Biochemist: The target is a predicted DNA-binding protein from Pseudomonadota with a ribbon-helix-helix domain: MTSSRPVKRSLSLHGHRTSVSLEEEFWEAFRDIARDRGVALNALAAEIDESRGMDSGLASAIRLYVLRHYRQRA

The starting binder is a nanobody, numbered sequentially along its chain: QVQLQESGGGLVQAGGSLRLSCAASGIDNDIDKIAWYRQTPGKQRERIAIIDILENINYVDSVKGRFTISRDDAKNTMYLQMNSLIPEDTAVYYCNLKRIVKSGTQDFWGRGTQVTVSS

A model of the two together, with the target as the first chain:
């Protein structure tokens, strides 16, 4: 799926369920980062959620994390 | 094995500046947070500056506007620029790296460097 529209994705953060709307390419990249690092996706998402505080939405924070991850590798 | 080595501490007169460096070896790409702490005898170690997983930078009020945390990824080195130093800044300064791993969070600490600010 190469659609540009966000899709609702389920996460478990700090023992409760939440959802985040992410485009397929960002979702797959985020999963790839977690897999390559050998860490649970939910653990990585929880740290991102904690760092964003109230300043940005979780989807935006995940997109920035993914973007910066791949820019450091480029 | 991740190893951290601080440098740049020493004796400085009030109003002066120092730049602390923290050289990291054994690093891969899994560093999620970097921070500077300081400790005076008889007190708990205080986190004074941090770059978090989203690259947000935060300082405690007592150093805000005077201290600047930064990093140079090419050299695997982080810095603390300390300006307008006052005697209350006298402490041992530690660098700290954190990473998320499968079984939790790992912390790595330097050995510390003494900063002494004379009046």
């Amino acid at each position: 799926m190469t659609s540009s529209r966000p899709v609702k994705r389920s996460l478990s953060l700090h023992g409760h369920r939440t959802s985040v709307s992410l485009e397929e390419e960002f979702w797959e990249a985020f999963r790839d980062i977690a897999r390559d690092r050998g860490v649970a996706l939910n653990a990585l998402a929880a740290e991102i959620d904690e760092s964003r505080g109230m300043d940005s939405g979780l989807a935006s924070a995940i997109r920035l994390y993914v973007l910066r991850h791949y820019r450091q590798r480029a | 094995q991740v190893q951290l080595q601080e440098s740049g501490g020493g004796l400085v007169q009030a109003g002066g500046s120092l730049r602390l460096s923290c050289a990291a070896s054994g690093i891969d790409n899994d560093i999620d947070k970097i921070a500077w702490y300081r400790q005076t005898p008889g007190k708990q170690r205080e986190r004074i500056a941090i770059i978090d997983i989203l690259e947000n930078i935060n300082y405690v009020d007592s150093v805000k506007g005077r201290f600047t945390i930064s990093r140079d990824d090419a050299k695997n080195t982080m810095y603390l620029q300390m300006n307008s130093l006052i005697p209350e800044d006298t402490a041992v300064y530690y660098c700290n790296l954190k990473r998320i791993v499968k079984s939790g969070t790992q912390d790595f600490w330097g050995r510390g460097t003494q900063v002494t600010v004379s009046s």

Structural biologist: Every structure and outcome here is computed, and none is measured.

Biochemist: Tell me whether changing the binder's Leu54 to Phe, in CDR2, affects binding.

Structural biologist: It seems to: predicted binding weakens. Leucine rests against the target's Ile48, Ser51, Arg52 and Ala61, and its backbone hydrogen-bonds to Arg68. Phenylalanine trades Arg52 and Arg68 for Leu64 and Tyr65. Elsewhere, binder Asp30 loses its salt bridge to target Arg37, while binder Thr105 gains a hydrogen bond to target Glu47. The larger ring may shift the whole fit.

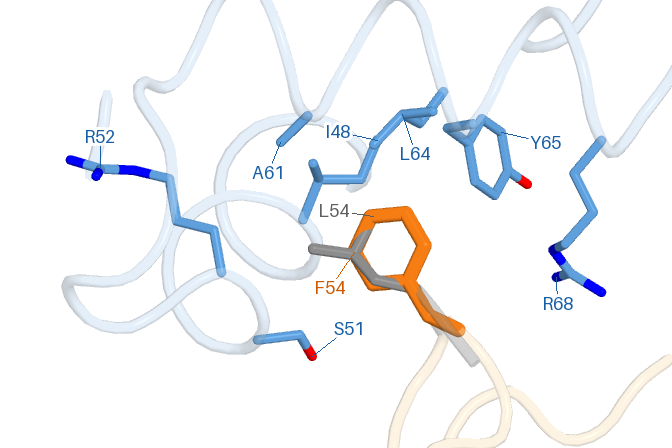
Leu54 to Phe, with the old side chain gray, the new one orange, and target residues including Ile48, Arg52 and Tyr65 blue. Here and below, any dashes link polar atoms that lie close in one sampled model; the text counts only contacts that most of the models share.

Biochemist: Is it correct to say that Ile100 to Ala, in the binder's CDR3, outperforms the baseline, our best design so far?

Structural biologist: No, it is predicted to underperform. Isoleucine lies against the target's Val39, Leu44 and Glu47, with a backbone hydrogen bond to Arg37. Alanine only grazes this patch, probably because a methyl group is too short to cover it. A new salt bridge from binder Lys33 to target Glu50 does not compensate.

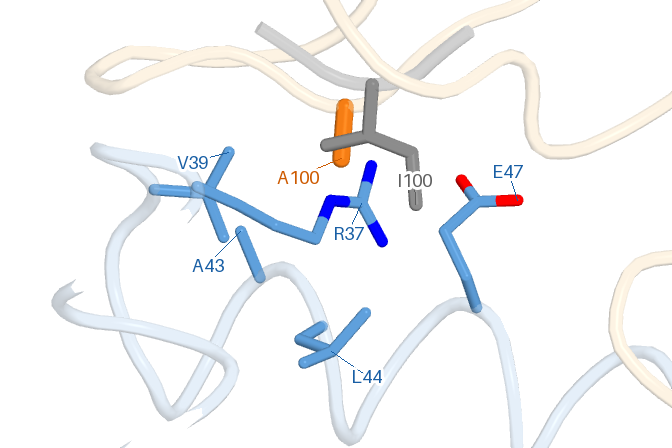
Ile100 to Ala, with target Arg37, Val39, Leu44 and Glu47.

Biochemist: Does the binder's Leu54 to Val help or hurt?

Structural biologist: It hurts predicted binding. Valine gives up leucine's contacts and leans only on target Tyr65, though binder Glu55 now meets target Arg68. Being hydrophobic is apparently not enough, and leucine's reach and shape seem to matter.

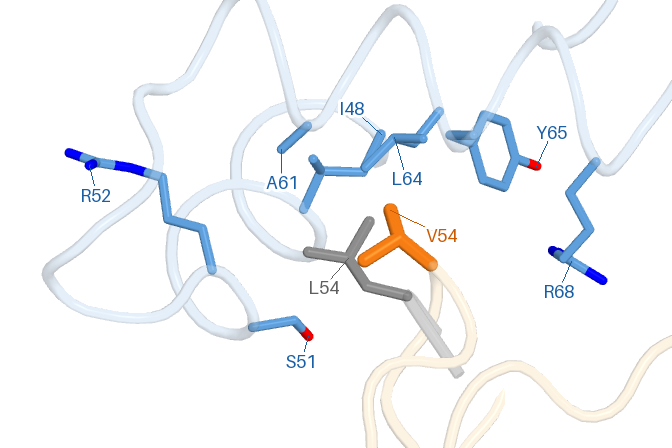
Leu54 to Val, with target Ile48, Ser51, Tyr65 and Arg68.

Biochemist: Does Ile53 to Val, next door in the binder, affect binding?

Structural biologist: It seems to: modelled binding weakens. Both side chains sit against the target's Glu47, Ile48 and Tyr65, so the contacts alone don't explain the loss. Valine is a carbon smaller and may fill the space less snugly.

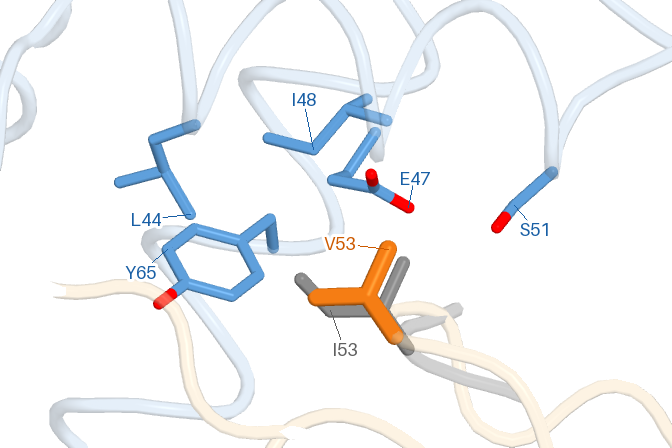
Ile53 to Val, with target Glu47, Ile48 and Tyr65.

Biochemist: Is it fair to say that Asn56 to Asp, also in CDR2, beats the baseline?

Structural biologist: No, it falls short in the predictions. Asparagine hydrogen-bonds to the backbone of target Ser51, whereas aspartate merely brushes target Arg68. An amide can donate a hydrogen bond and a charged carboxylate cannot, which is a likely cause.

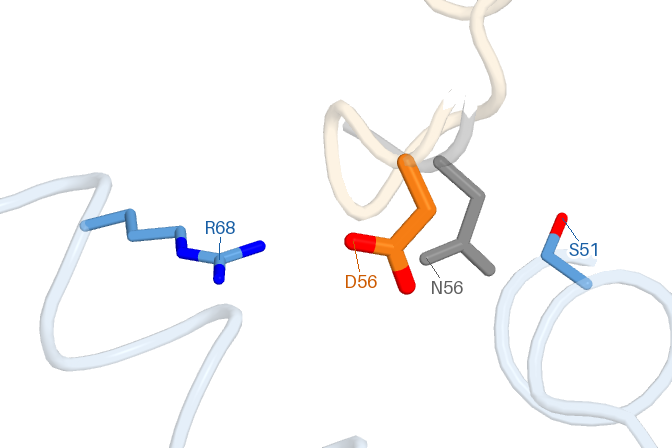
Asn56 to Asp, with target Ser51 and Arg68.

Biochemist: Does the binder's Ile100 to Leu help or hurt?

Structural biologist: It helps predicted binding, and Leu100 enters the baseline. Leucine keeps the backbone hydrogen bond to target Arg37 and the packing against Leu44, though in this model it no longer rests on Val39 or Glu47. Those contacts don't account for the gain. Perhaps the same hydrophobic bulk sits more comfortably when it branches farther from the backbone.

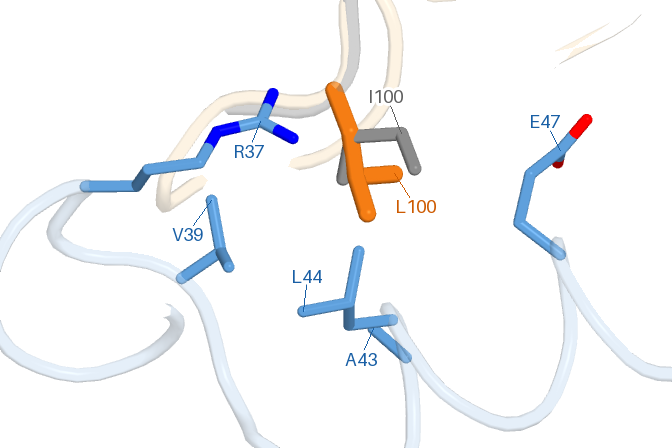
Ile100 to Leu, with target Arg37, Val39, Leu44 and Glu47.

Biochemist: With Leu100 in place, tell me whether the binder's Asn56 to Asp affects binding.

Structural biologist: It seems to: computed binding weakens again. The hydrogen bond to the backbone of target Ser51 disappears, and aspartate finds no lasting partner, although binder Lys33 picks up target Glu50. Seeing the loss in both backgrounds strengthens the case for the amide.

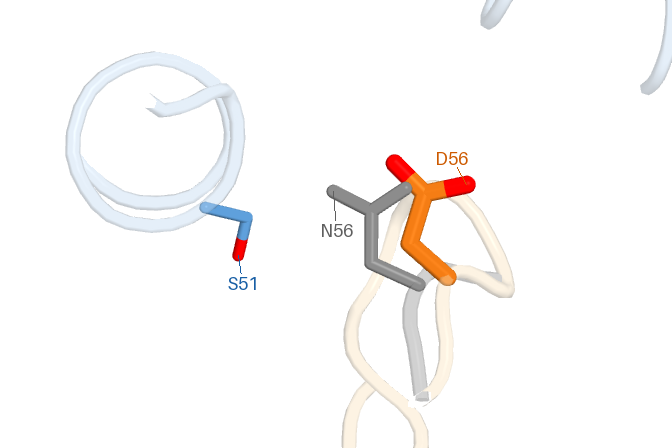
Asn56 to Asp, with target Ser51.

Biochemist: Does the binder with Leu54 to Asp outperform the baseline?

Structural biologist: No, it is predicted to do far worse. The variant cannot be placed reliably on the target, so its contacts are unknown. Leucine's partners include the target's nonpolar Ile48 and Ala61, and burying a charge there would presumably be costly, even with arginines nearby.

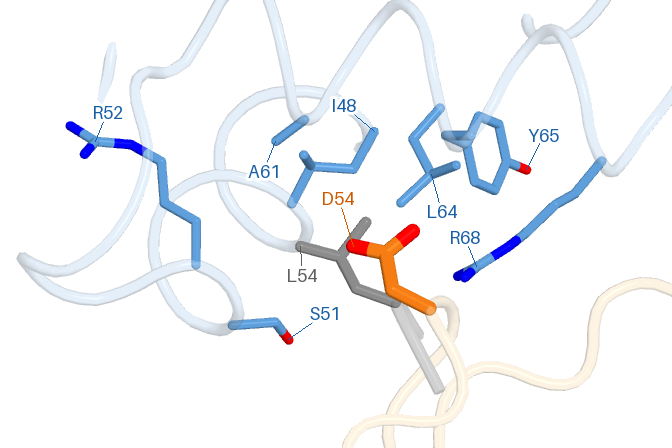
Leu54 to Asp, laid onto the earlier design's pose, with target Ile48, Arg52, Ala61 and Arg68.

Biochemist: And does Leu54 to Pro help or hurt the binder?

Structural biologist: It hurts predicted binding badly, again with no trustworthy bound arrangement. Proline lacks leucine's reach toward target Ile48 and Ala61. It also constrains the backbone, so it may distort the stretch of CDR2 that hydrogen-bonds to target Arg68.

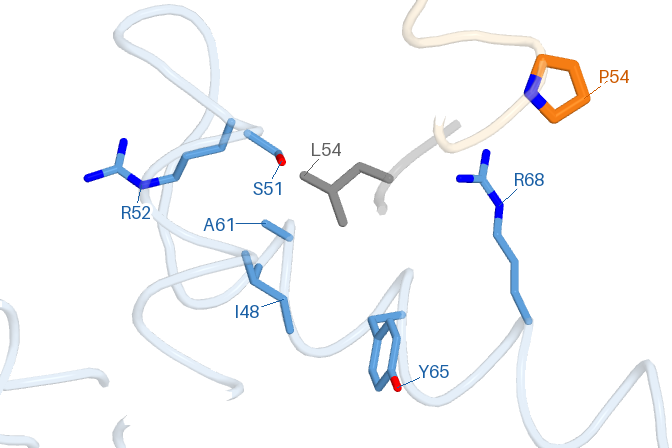
Leu54 to Pro, superimposed on the earlier design's pose, with target Ile48, Ala61 and Arg68.

Biochemist: Tell me whether Glu55 to Gly, in the same binder loop, affects binding.

Structural biologist: It doesn't appear to in the predictions, so Glu55 stays. In this baseline the glutamate lies against target Arg68, which glycine hardly reaches. Removing the whole side chain makes little difference, suggesting that this contact contributes little.

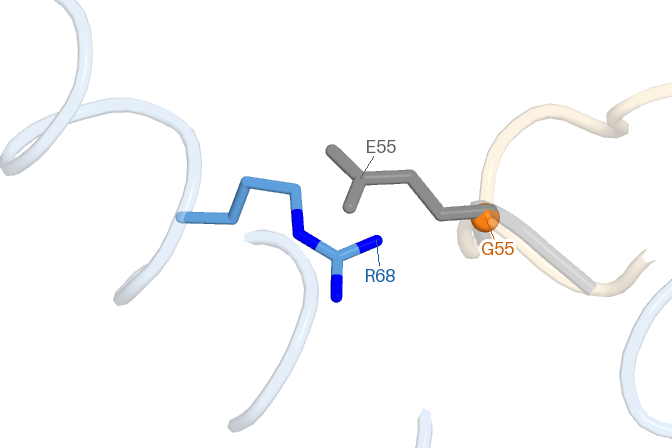
Glu55 to Gly, with target Arg68.

Biochemist: Is it correct to say that Lys102 to Gly, in the binder's CDR3, outperforms the baseline?

Structural biologist: Yes, it is predicted to bind better, and Gly102 is carried forward with Leu100. Lysine only skims the target loop at Gly38 and Val39. Glycine forms backbone-to-backbone hydrogen bonds with that loop's Gly38 and Ala40, although binder Leu54 loses touch with target Ala61. With no side chain and more backbone freedom, glycine probably lets the two main chains approach and pair.

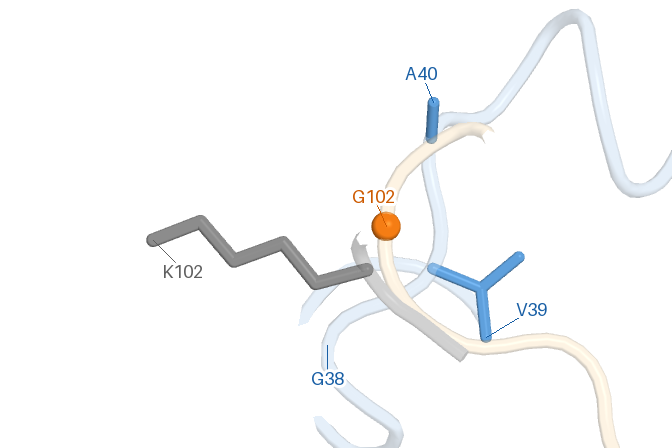
Lys102 to Gly, with target Gly38, Val39 and Ala40.

Biochemist: Does Asp52 to Glu, in the binder's CDR2, help or hurt?

Structural biologist: It hurts, and the predicted loss is large. Aspartate fits against target Ser51, while glutamate scarcely meets it. Binder Leu54 also leaves target Ile48 for Ala61 and Tyr65, binder Lys33 stops packing against target Glu47, and binder Glu55 loses its hydrogen bond to target Gln72. The charge is unchanged, so the extra length seems to unsettle the surrounding interface.

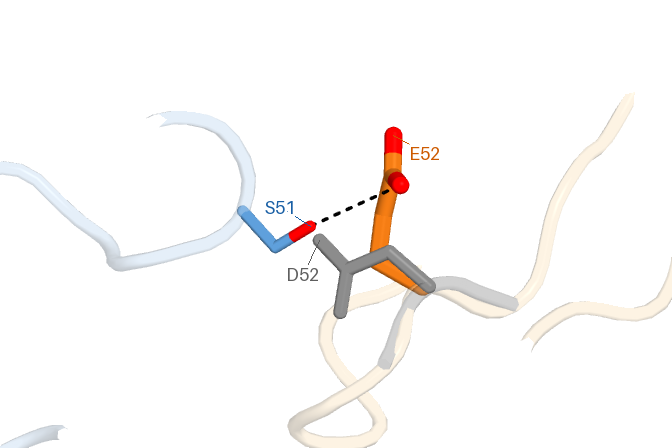
Asp52 to Glu, with target Ser51.

Biochemist: Does the binder's Glu55 to Gln affect binding?

Structural biologist: It doesn't appear to: predicted binding is about the same, and the baseline stands. Glutamate here hydrogen-bonds to target Gln72, whereas glutamine makes only glancing contact with Gln72 and Arg68. Together with the glycine trial at this position, that suggests neither the charge nor the bond is essential.

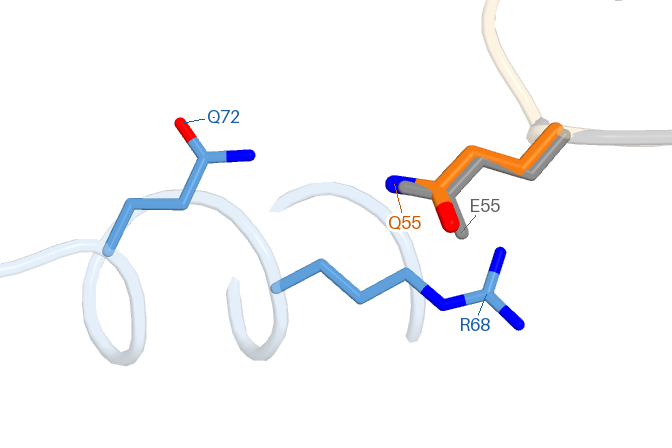
Glu55 to Gln, with target Arg68 and Gln72.

Biochemist: Would you say that Asp30 to Ile, in the binder's CDR1, outperforms the baseline?

Structural biologist: No, its predicted performance is on par, so Asp30 remains. Aspartate packs against target Arg37 and forms salt bridges with Arg37 and Arg73, while isoleucine keeps just the packing. Salt bridges often give little net benefit because the charges must shed water to pair, and that may apply here.

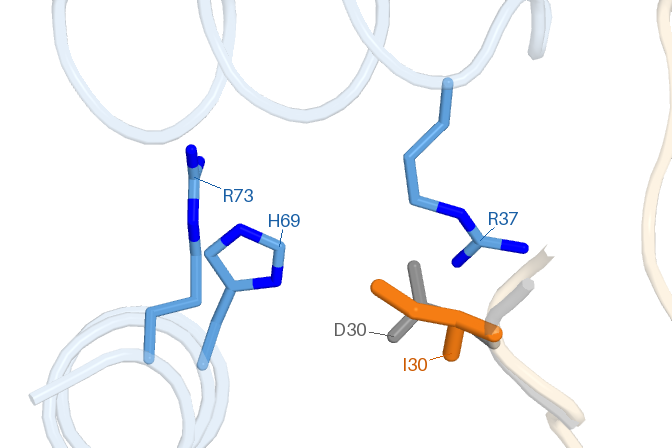
Asp30 to Ile, with target Arg37, His69 and Arg73.

Biochemist: Does Lys33 to Ser, in the same binder loop, help or hurt?

Structural biologist: It hurts modelled binding. Lysine both lies along target Glu47 and forms a salt bridge with it, while serine makes no stable contact. Binder Lys98 pairs with that glutamate instead without restoring the loss, so the packing or placement of Lys33 probably matters along with its charge.

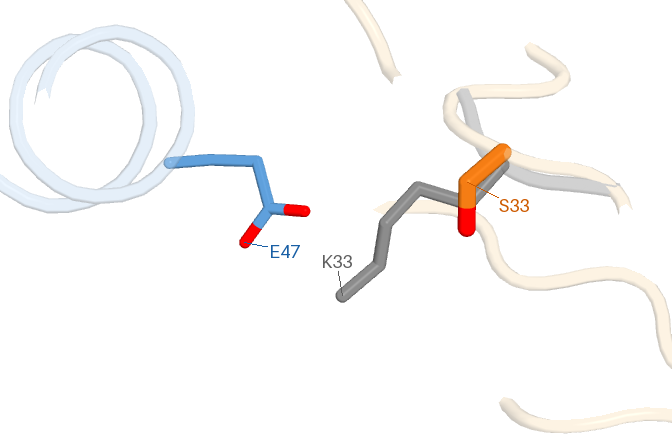
Lys33 to Ser, with target Glu47.

Biochemist: Tell me whether the binder's Ile53 to Pro affects binding.

Structural biologist: It seems to: predicted binding weakens sharply, and no dependable model of the complex emerges. Proline probably sacrifices isoleucine's packing against the target's Glu47, Ile48 and Tyr65, and may bend CDR2 out of shape as well.

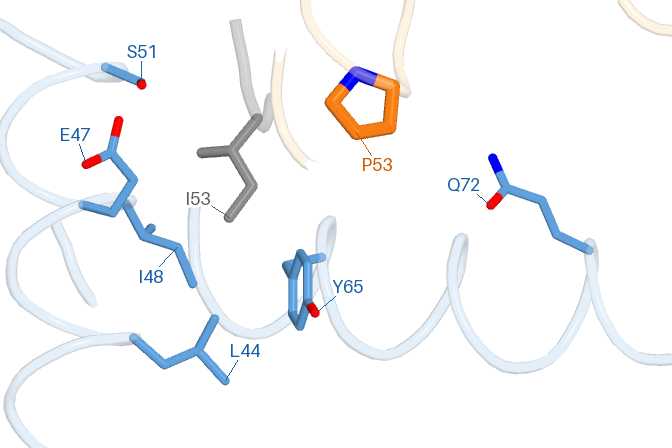
Ile53 to Pro, laid onto the earlier design's pose, with target Glu47, Ile48 and Tyr65.

Biochemist: Which design comes out best overall?

Structural biologist: The one combining Ile100 to Leu with Lys102 to Gly. Its interface is modelled with confidence, and it is predicted to bind far better than the starting nanobody: QVQLQESGGGLVQAGGSLRLSCAASGIDNDIDKIAWYRQTPGKQRERIAIIDILENINYVDSVKGRFTISRDDAKNTMYLQMNSLIPEDTAVYYCNLKRLVGSGTQDFWGRGTQVTVSS

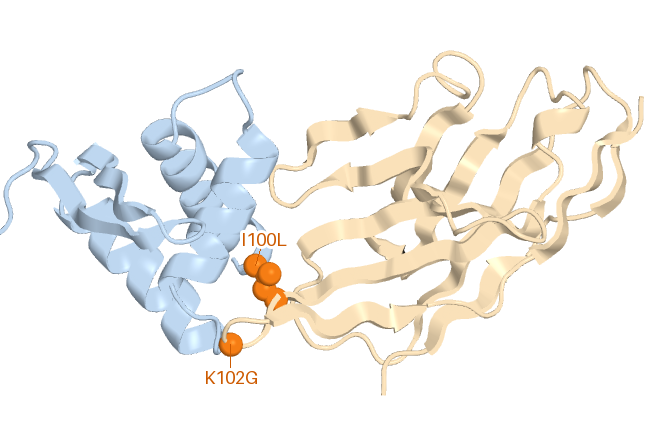
The whole final complex, with the target pale blue, the binder pale orange, and the changed positions, Leu100 and Gly102, as orange spheres.

Biochemist: So what does this target want from a binder?

Structural biologist: The predictions favor closely fitted aliphatic side chains against its helices. In the final model, binder Ile53 covers target Glu47, Ile48 and Tyr65, and binder Leu54 covers target Ile48, Ser51 and Arg52. Binder position 100 does best with leucine among the residues tried, which in this model meets target Val39, Leu44 and Glu47. Glycine is favored at 102, where its backbone pairs with the target loop.

Around that core, the predictions favor the binder's short Asp52 against target Ser51, its Asn56 amide bonded to that serine's backbone, and its long, positive Lys33 at target Glu47. Binder positions 30 and 55 tolerate the changes tried. Binder Asp32 forms a salt bridge with target Arg37, but no trial tests its worth.

The binder changes to avoid, by these predictions, are above all proline at 53 or 54, aspartate at 54 and glutamate at 52. Shrinking 33, 53, 54 or 100 also weakens expected binding, as does phenylalanine at 54 or aspartate at 56.